The starting design was an 82-residue minibinder that laid two helices against the helices of its target, a Rop family plasmid primer RNA-binding protein from Pseudomonas.

Starting design: SNKAKINLLKEVLKDSKKLIKTVKSLINLLKRIIKATGSKIMRRIEKMVKNIAKTIRNFMKTVRKMLKATQAAYAAEEAAAH

Target: MLNAPQIKQQLQVMGDLIQDMANVLEDGADDAPLAFFEACEDLQLQVTQLMHATFLAVQQKPEPKL

This is the structural model for those sequences.
Amino acid sequence: MLNAPQIKQQLQVMGDLIQDMANVLEDGADDAPLAFFEACEDLQLQVTQLMHATFLAVQQKPEPKL
Amino acid sequence: SNKAKINLLKEVLKDSKKLIKTVKSLINLLKRIIKATGSKIMRRIEKMVKNIAKTIRNFMKTVRKMLKATQAAYAAEEAAAH
Repeated sequence: MLNAPQIKQQLQVMGDLIQDMANVLEDGADDAPLAFFEACEDLQLQVTQLMHATFLAVQQKPEPKL
Repeated sequence: SNKAKINLLKEVLKDSKKLIKTVKSLINLLKRIIKATGSKIMRRIEKMVKNIAKTIRNFMKTVRKMLKATQAAYAAEEAAAH
């Protein structure tokens, strides 16, 4: 079964995180560089998870539940 | 179904292109801050964000290959149904 809603939600979460980082920088708040490092590591992990989820979704066949 | 896979892959590419634009905007902001402040910490963050952009572009290349293959499989299924 394709897990399309999960993949689309993960893409939205990544976009929101990147936009939040940009908004913080635009507001001139650069007093939390550790939080930016953590966000970057989160993004790297989420890209990896997205790759795996997309690959699995394309390879899965519809299966009878019985 | 192959049709559902095609629709998913097209949507993933669309959203990934939007992600790339947002990542590029973040990189540009970081470059401006680095120029204004000389911050070595922001240079390290910029490098990490550039690597994320590269990984997303490689992911998009893989998704385009999967889309082409899935479209070919779908066309073969329709031809076999004759």

On the binder's first helix, L19, V23, L26, L29 and L30 followed a largely hydrophobic strip from target M14 to L25. On the second, I45, M48, I52, F59 and M66 covered the target from F36 to V58. Every structure and binding effect described here came from a prediction model, and none was measured. Each mutant was compared with the parent sequence, the best design up to that point.

## Mutant 1: position 42

M42->K left predicted binding essentially unchanged. On the second helix, methionine had only grazed target D30 and P33, whereas lysine formed a salt bridge with D30. Ion pairs exposed to water often contribute little, which may explain the result. The parent sequence was retained.

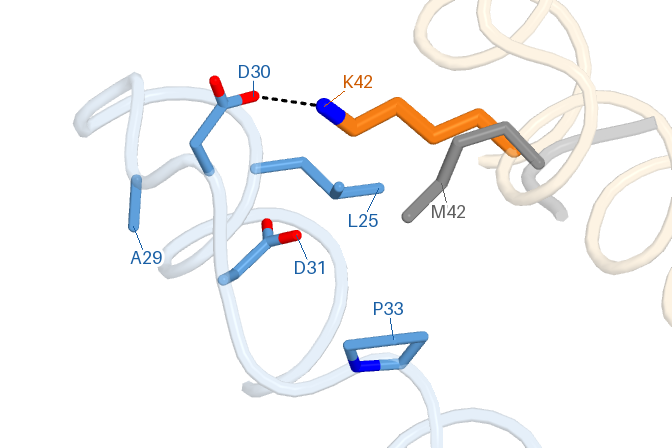
M42->K beside target D30 and P33, with the old side chain gray, the new one orange and target residues blue. Throughout, dashed lines are the polar contacts of just the one model drawn; the text counts only contacts that most of the models share.

## Mutant 2: position 22

T22->K strengthened predicted binding and was carried forward. Threonine, on the first helix, had touched target I18, while lysine lay against target G15. Its long chain may have filled space left open by that glycine. Elsewhere, binder T55 gained a hydrogen bond to target Q44, which lost contact with binder I52.

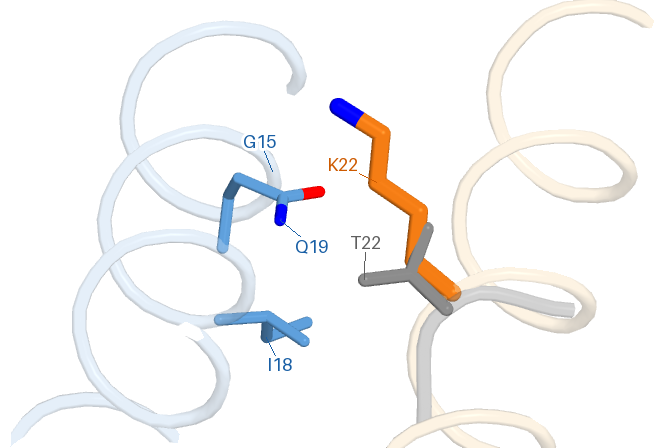
T22->K with target G15, I18 and Q19.

## Mutant 3: position 59

With F59->V, predicted binding was much weaker. The phenylalanine on the second helix had spanned target L50, M51 and T54, but valine reached only M51. Although still hydrophobic, it was apparently too short to cover this patch, and F59 stayed.

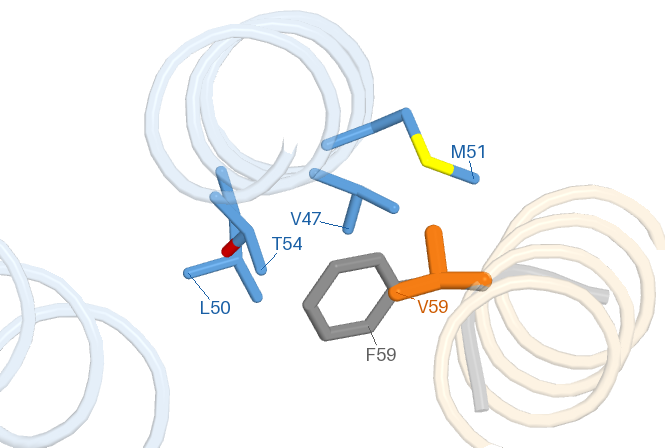
F59->V with target L50, M51 and T54.

## Mutant 4: positions 9, 22, 41 and 59

Combining L9->M, K22->I, I41->V and F59->D greatly weakened predicted binding. The complex could not be modelled reliably, so the new contacts were unknown. A charge in place of the ring facing target L50 and M51 was a plausible cause, though the other replacements also altered residues that touched the target.

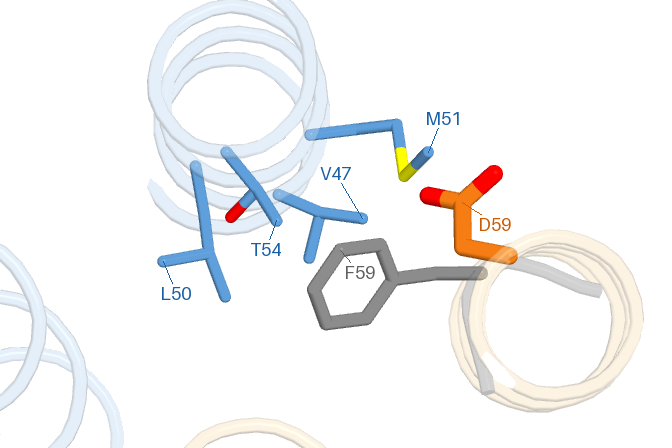
F59->D with target V47, L50, M51 and T54.

## Mutant 5: position 45

I45->F made predicted binding much stronger and entered the parent sequence. Isoleucine had contacted only target F36 in the preceding parent, whereas phenylalanine reached P33, F36 and F37. Binder L26 and L30 also gained contact with target F36, suggesting that the ring completed a hydrophobic cluster involving both binder helices.

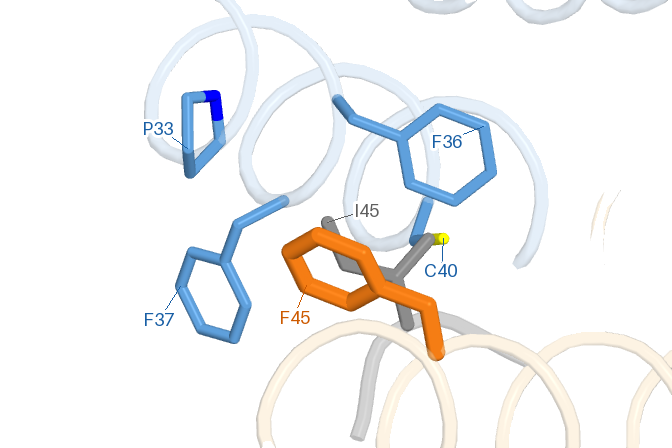
I45->F with target P33, F36 and F37.

## Mutant 6: positions 4, 23, 26 and 30

Predicted binding became far weaker with A4->E, V23->A, L26->V and L30->A. Position 4 remained marginal, but the new alanines scarcely reached target I18 and L25, and valine at 26 lost target I18 and M21. Shortening three neighbouring side chains probably hollowed out the contact face of the first helix.

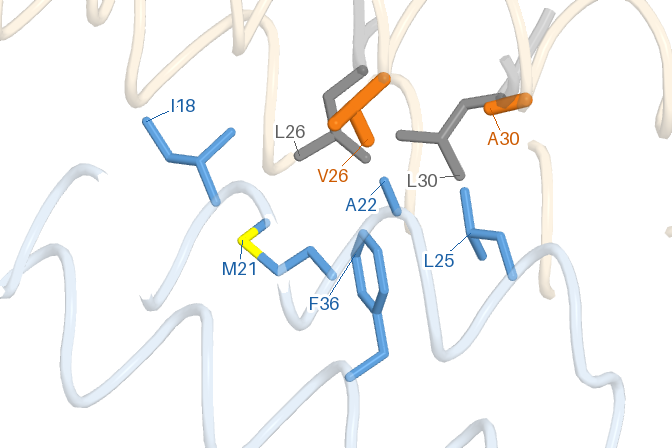
L26->V and L30->A with target I18, M21, L25 and F36.

## Mutant 7: position 45

F45->Y gave weaker predicted binding. Tyrosine made a hydrogen bond to the backbone of target P33 but lost target F37, and binder L30 parted from target F36. The added hydroxyl seemed to cost more in nonpolar fit than its hydrogen bond returned, so phenylalanine was kept.

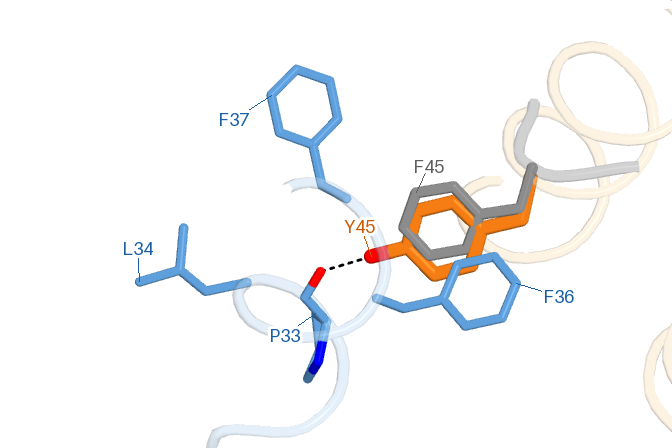
F45->Y with target P33, F36 and F37.

## Mutant 8: positions 26, 48, 49 and 59

The mutant carrying L26->Q, M48->L, V49->I and F59->L was predicted to bind much more weakly. Glutamine exchanged leucine's broad nonpolar contacts for a hydrogen bond to the backbone of target I18. Position 48 kept its partners, but position 49 lost target F36 and position 59 lost target T54. Any of these losses could have contributed.

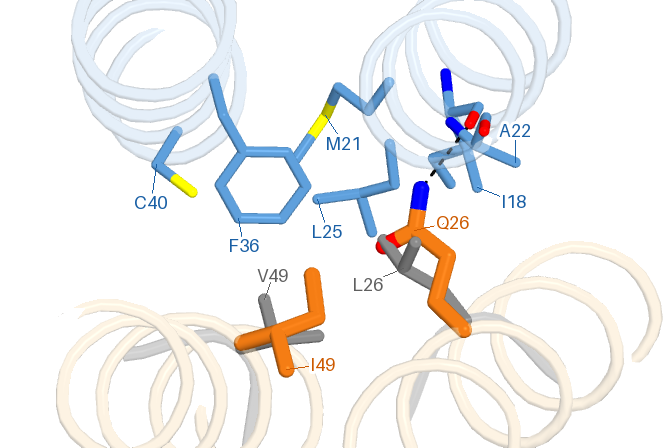
L26->Q and V49->I with target I18, M21 and F36.

## Mutant 9: positions 11, 15, 41 and 59

Together, E11->A, D15->H, I41->F and F59->Q weakened predicted binding. Alanine lost target K8, histidine stayed against target L11, and phenylalanine found no consistent partner. Glutamine gave up target L50 and T54 but kept M51 and hydrogen-bonded to the backbone of V47, perhaps partly offsetting the missing ring.

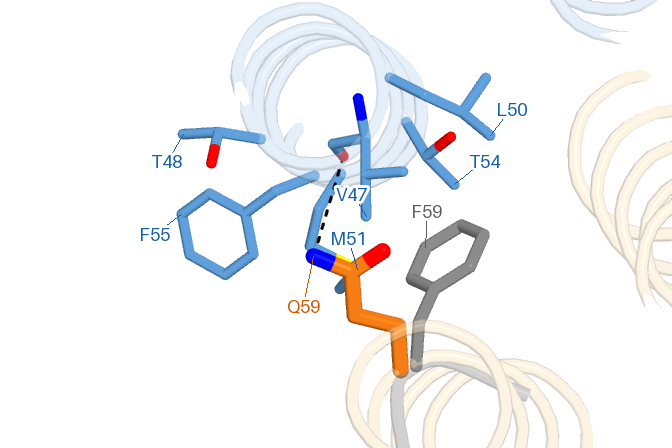
F59->Q with target V47, L50, M51 and T54.

## Mutant 10: position 70

T70->F made no appreciable difference to predicted binding and was not kept. Near the end of the second helix, the ring settled against target V58, which threonine had only brushed. Binder M66 lost its hold on the same valine, so one contact may simply have displaced another.

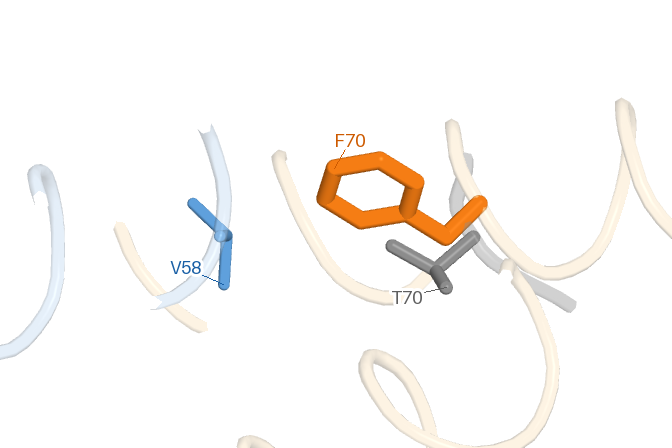
T70->F with target V58.

## Mutant 11: position 5

Predicted binding was about the same after K5->I, and lysine stayed. At the start of the first helix, it had touched target L2 and V58 and hydrogen-bonded to the backbone at V58 and Q60. Isoleucine kept only the nonpolar contact with V58, suggesting that these peripheral hydrogen bonds added little.

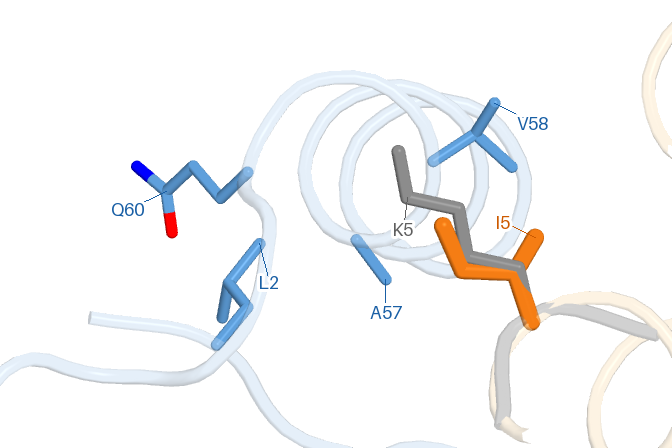
K5->I with target L2, V58 and Q60.

## Mutant 12: positions 11, 26, 30 and 59

E11->P, L26->W, L30->W and F59->L produced much weaker predicted binding, and no dependable arrangement of the complex emerged. Proline tends to disrupt helices, and two tryptophans may have crowded the surface around target M21, L25 and F36, where leucines had fitted. Neither possibility could be separated from the loss of binder F59.

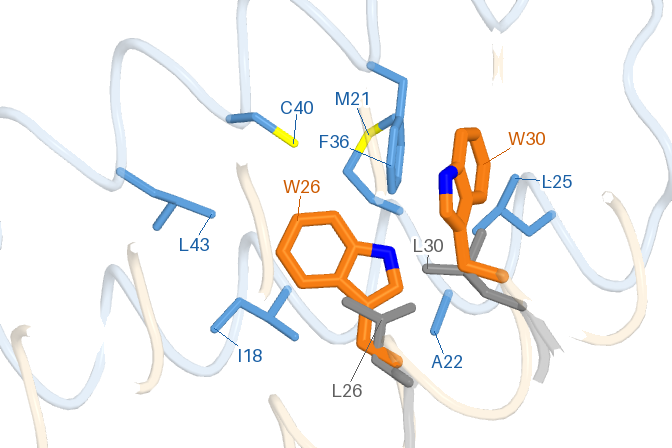
L26->W and L30->W with target M21, A22, L25 and F36.

## Mutant 13: positions 11, 23, 34 and 69

With E11->M, V23->L, I34->V and A69->K, predicted binding was stronger, and all four passed into the parent sequence. Methionine still touched target K8 and leucine still touched target I18, while positions 34 and 69 had no lasting partner. Binder D15 gained a salt bridge with target K8, and binder L8 reached target L2. Added nonpolar surface at 11 and 23 may have helped, but the contacts did not single out a cause.

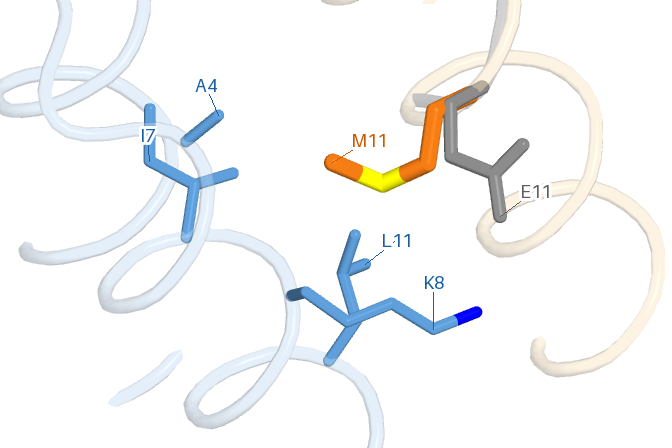
E11->M with target A4, I7, K8 and L11.

## Mutant 14: positions 5, 15, 16 and 45

K5->F, D15->V, S16->W and F45->D sharply weakened predicted binding, leaving the binder's placement uncertain. Aspartate would be a poor partner for target F36 and F37, and tryptophan might not fit where serine had skirted target L11 and L50. Both explanations remained tentative.

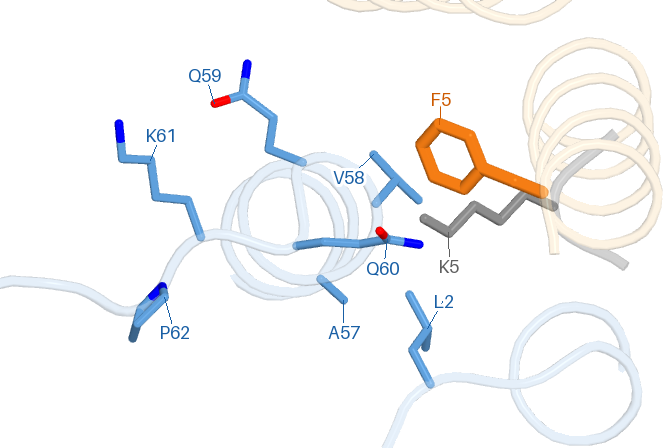
K5->F with target L2, V58 and Q60.

## Mutant 15: positions 26, 33, 45 and 52

Weaker predicted binding followed L26->Y, I33->V, F45->I and I52->V. Tyrosine reached target I18 and L25 but lost F36, while valine at 33 added target D30 and valine at 52 lost target Q44. Isoleucine at 45 surrendered target P33 and F37, a likely contributor given the direct comparison in mutant 5.

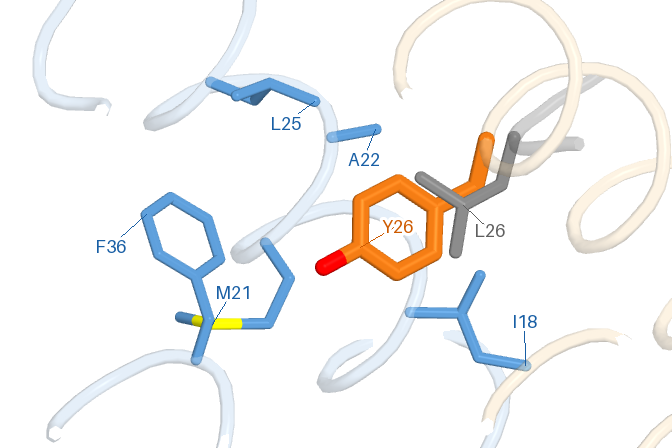
L26->Y with target I18, M21, A22, L25 and F36.

## Mutant 16: positions 15, 23, 26 and 52

For D15->S, L23->S, L26->Y and I52->V, predicted binding was far weaker. The modelled complex was too uncertain to assign contacts. The serines replaced side chains that had met target K8, L11 and I18, and may have compounded the two replacements shared with mutant 15.

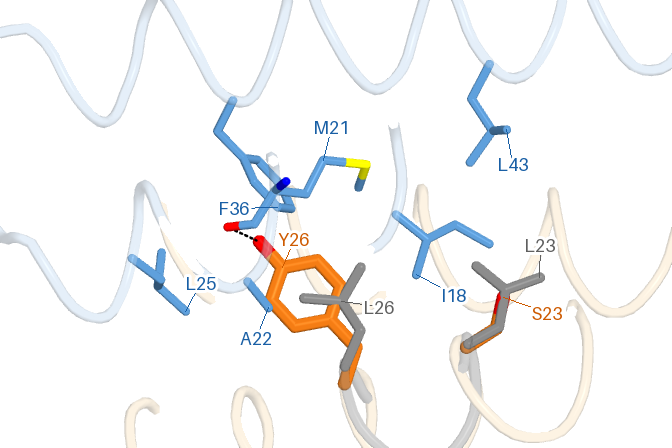
L26->Y and L23->S with target I18, M21, A22 and F36.

## Mutant 17: position 15

D15->A had little effect on predicted binding and was not carried forward. Alanine stayed against target L11 but could not form the salt bridge with target K8. As at position 42, an ion pair appeared to be worth little.

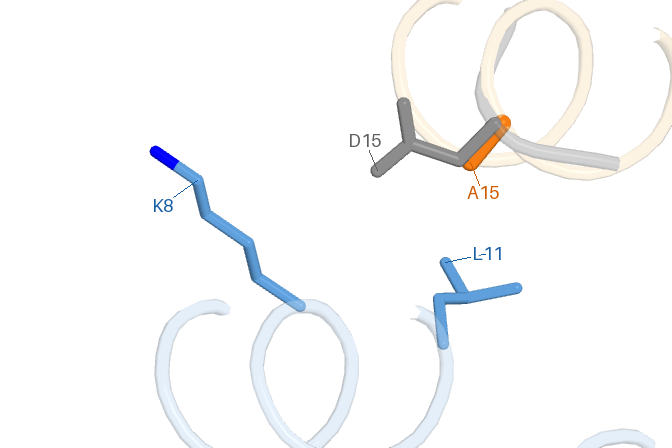
D15->A with target K8 and L11.

## What the predictions favored

The best design was mutant 13, with much stronger predicted binding than the start. It carried E11->M, T22->K, V23->L, I34->V, I45->F and A69->K.

Final design: SNKAKINLLKMVLKDSKKLIKKLKSLINLLKRIVKATGSKIMRRFEKMVKNIAKTIRNFMKTVRKMLKKTQAAYAAEEAAAH

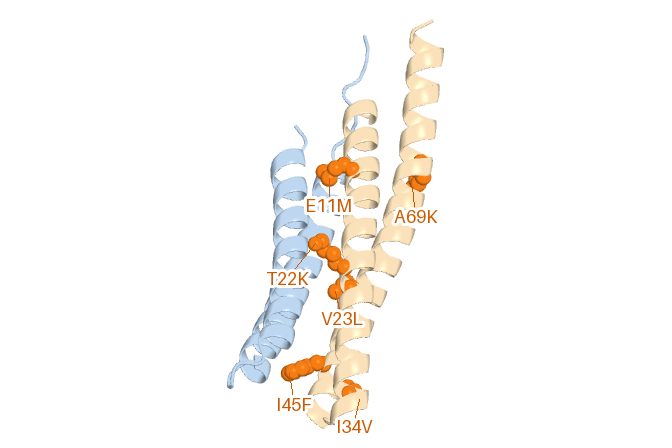
The final complex, with the target pale blue, the binder pale orange and side chains that differ from the start as orange spheres.

The predictions favored a long hydrophobic face with two phenylalanines on the binder's second helix. At position 45, facing target P33, F36 and F37, phenylalanine outranked both isoleucine and tyrosine. At position 59, facing target L50, M51, T54 and F55, it far outranked valine, and every combination that removed it had weaker predicted binding.

On the first helix, the predictions preferred lysine to threonine at 22, opposite target G15. They also favored leucines at 23, 26 and 30, against target I18, M21, A22, L25 and F36, although that evidence came only from combined replacements.

Binder positions 5, 15, 42 and 70 tolerated the single replacements tried, even when salt bridges or hydrogen bonds came or went. The predictions argued against removing either phenylalanine and, less directly, against putting small, polar or very bulky side chains in place of the central leucines.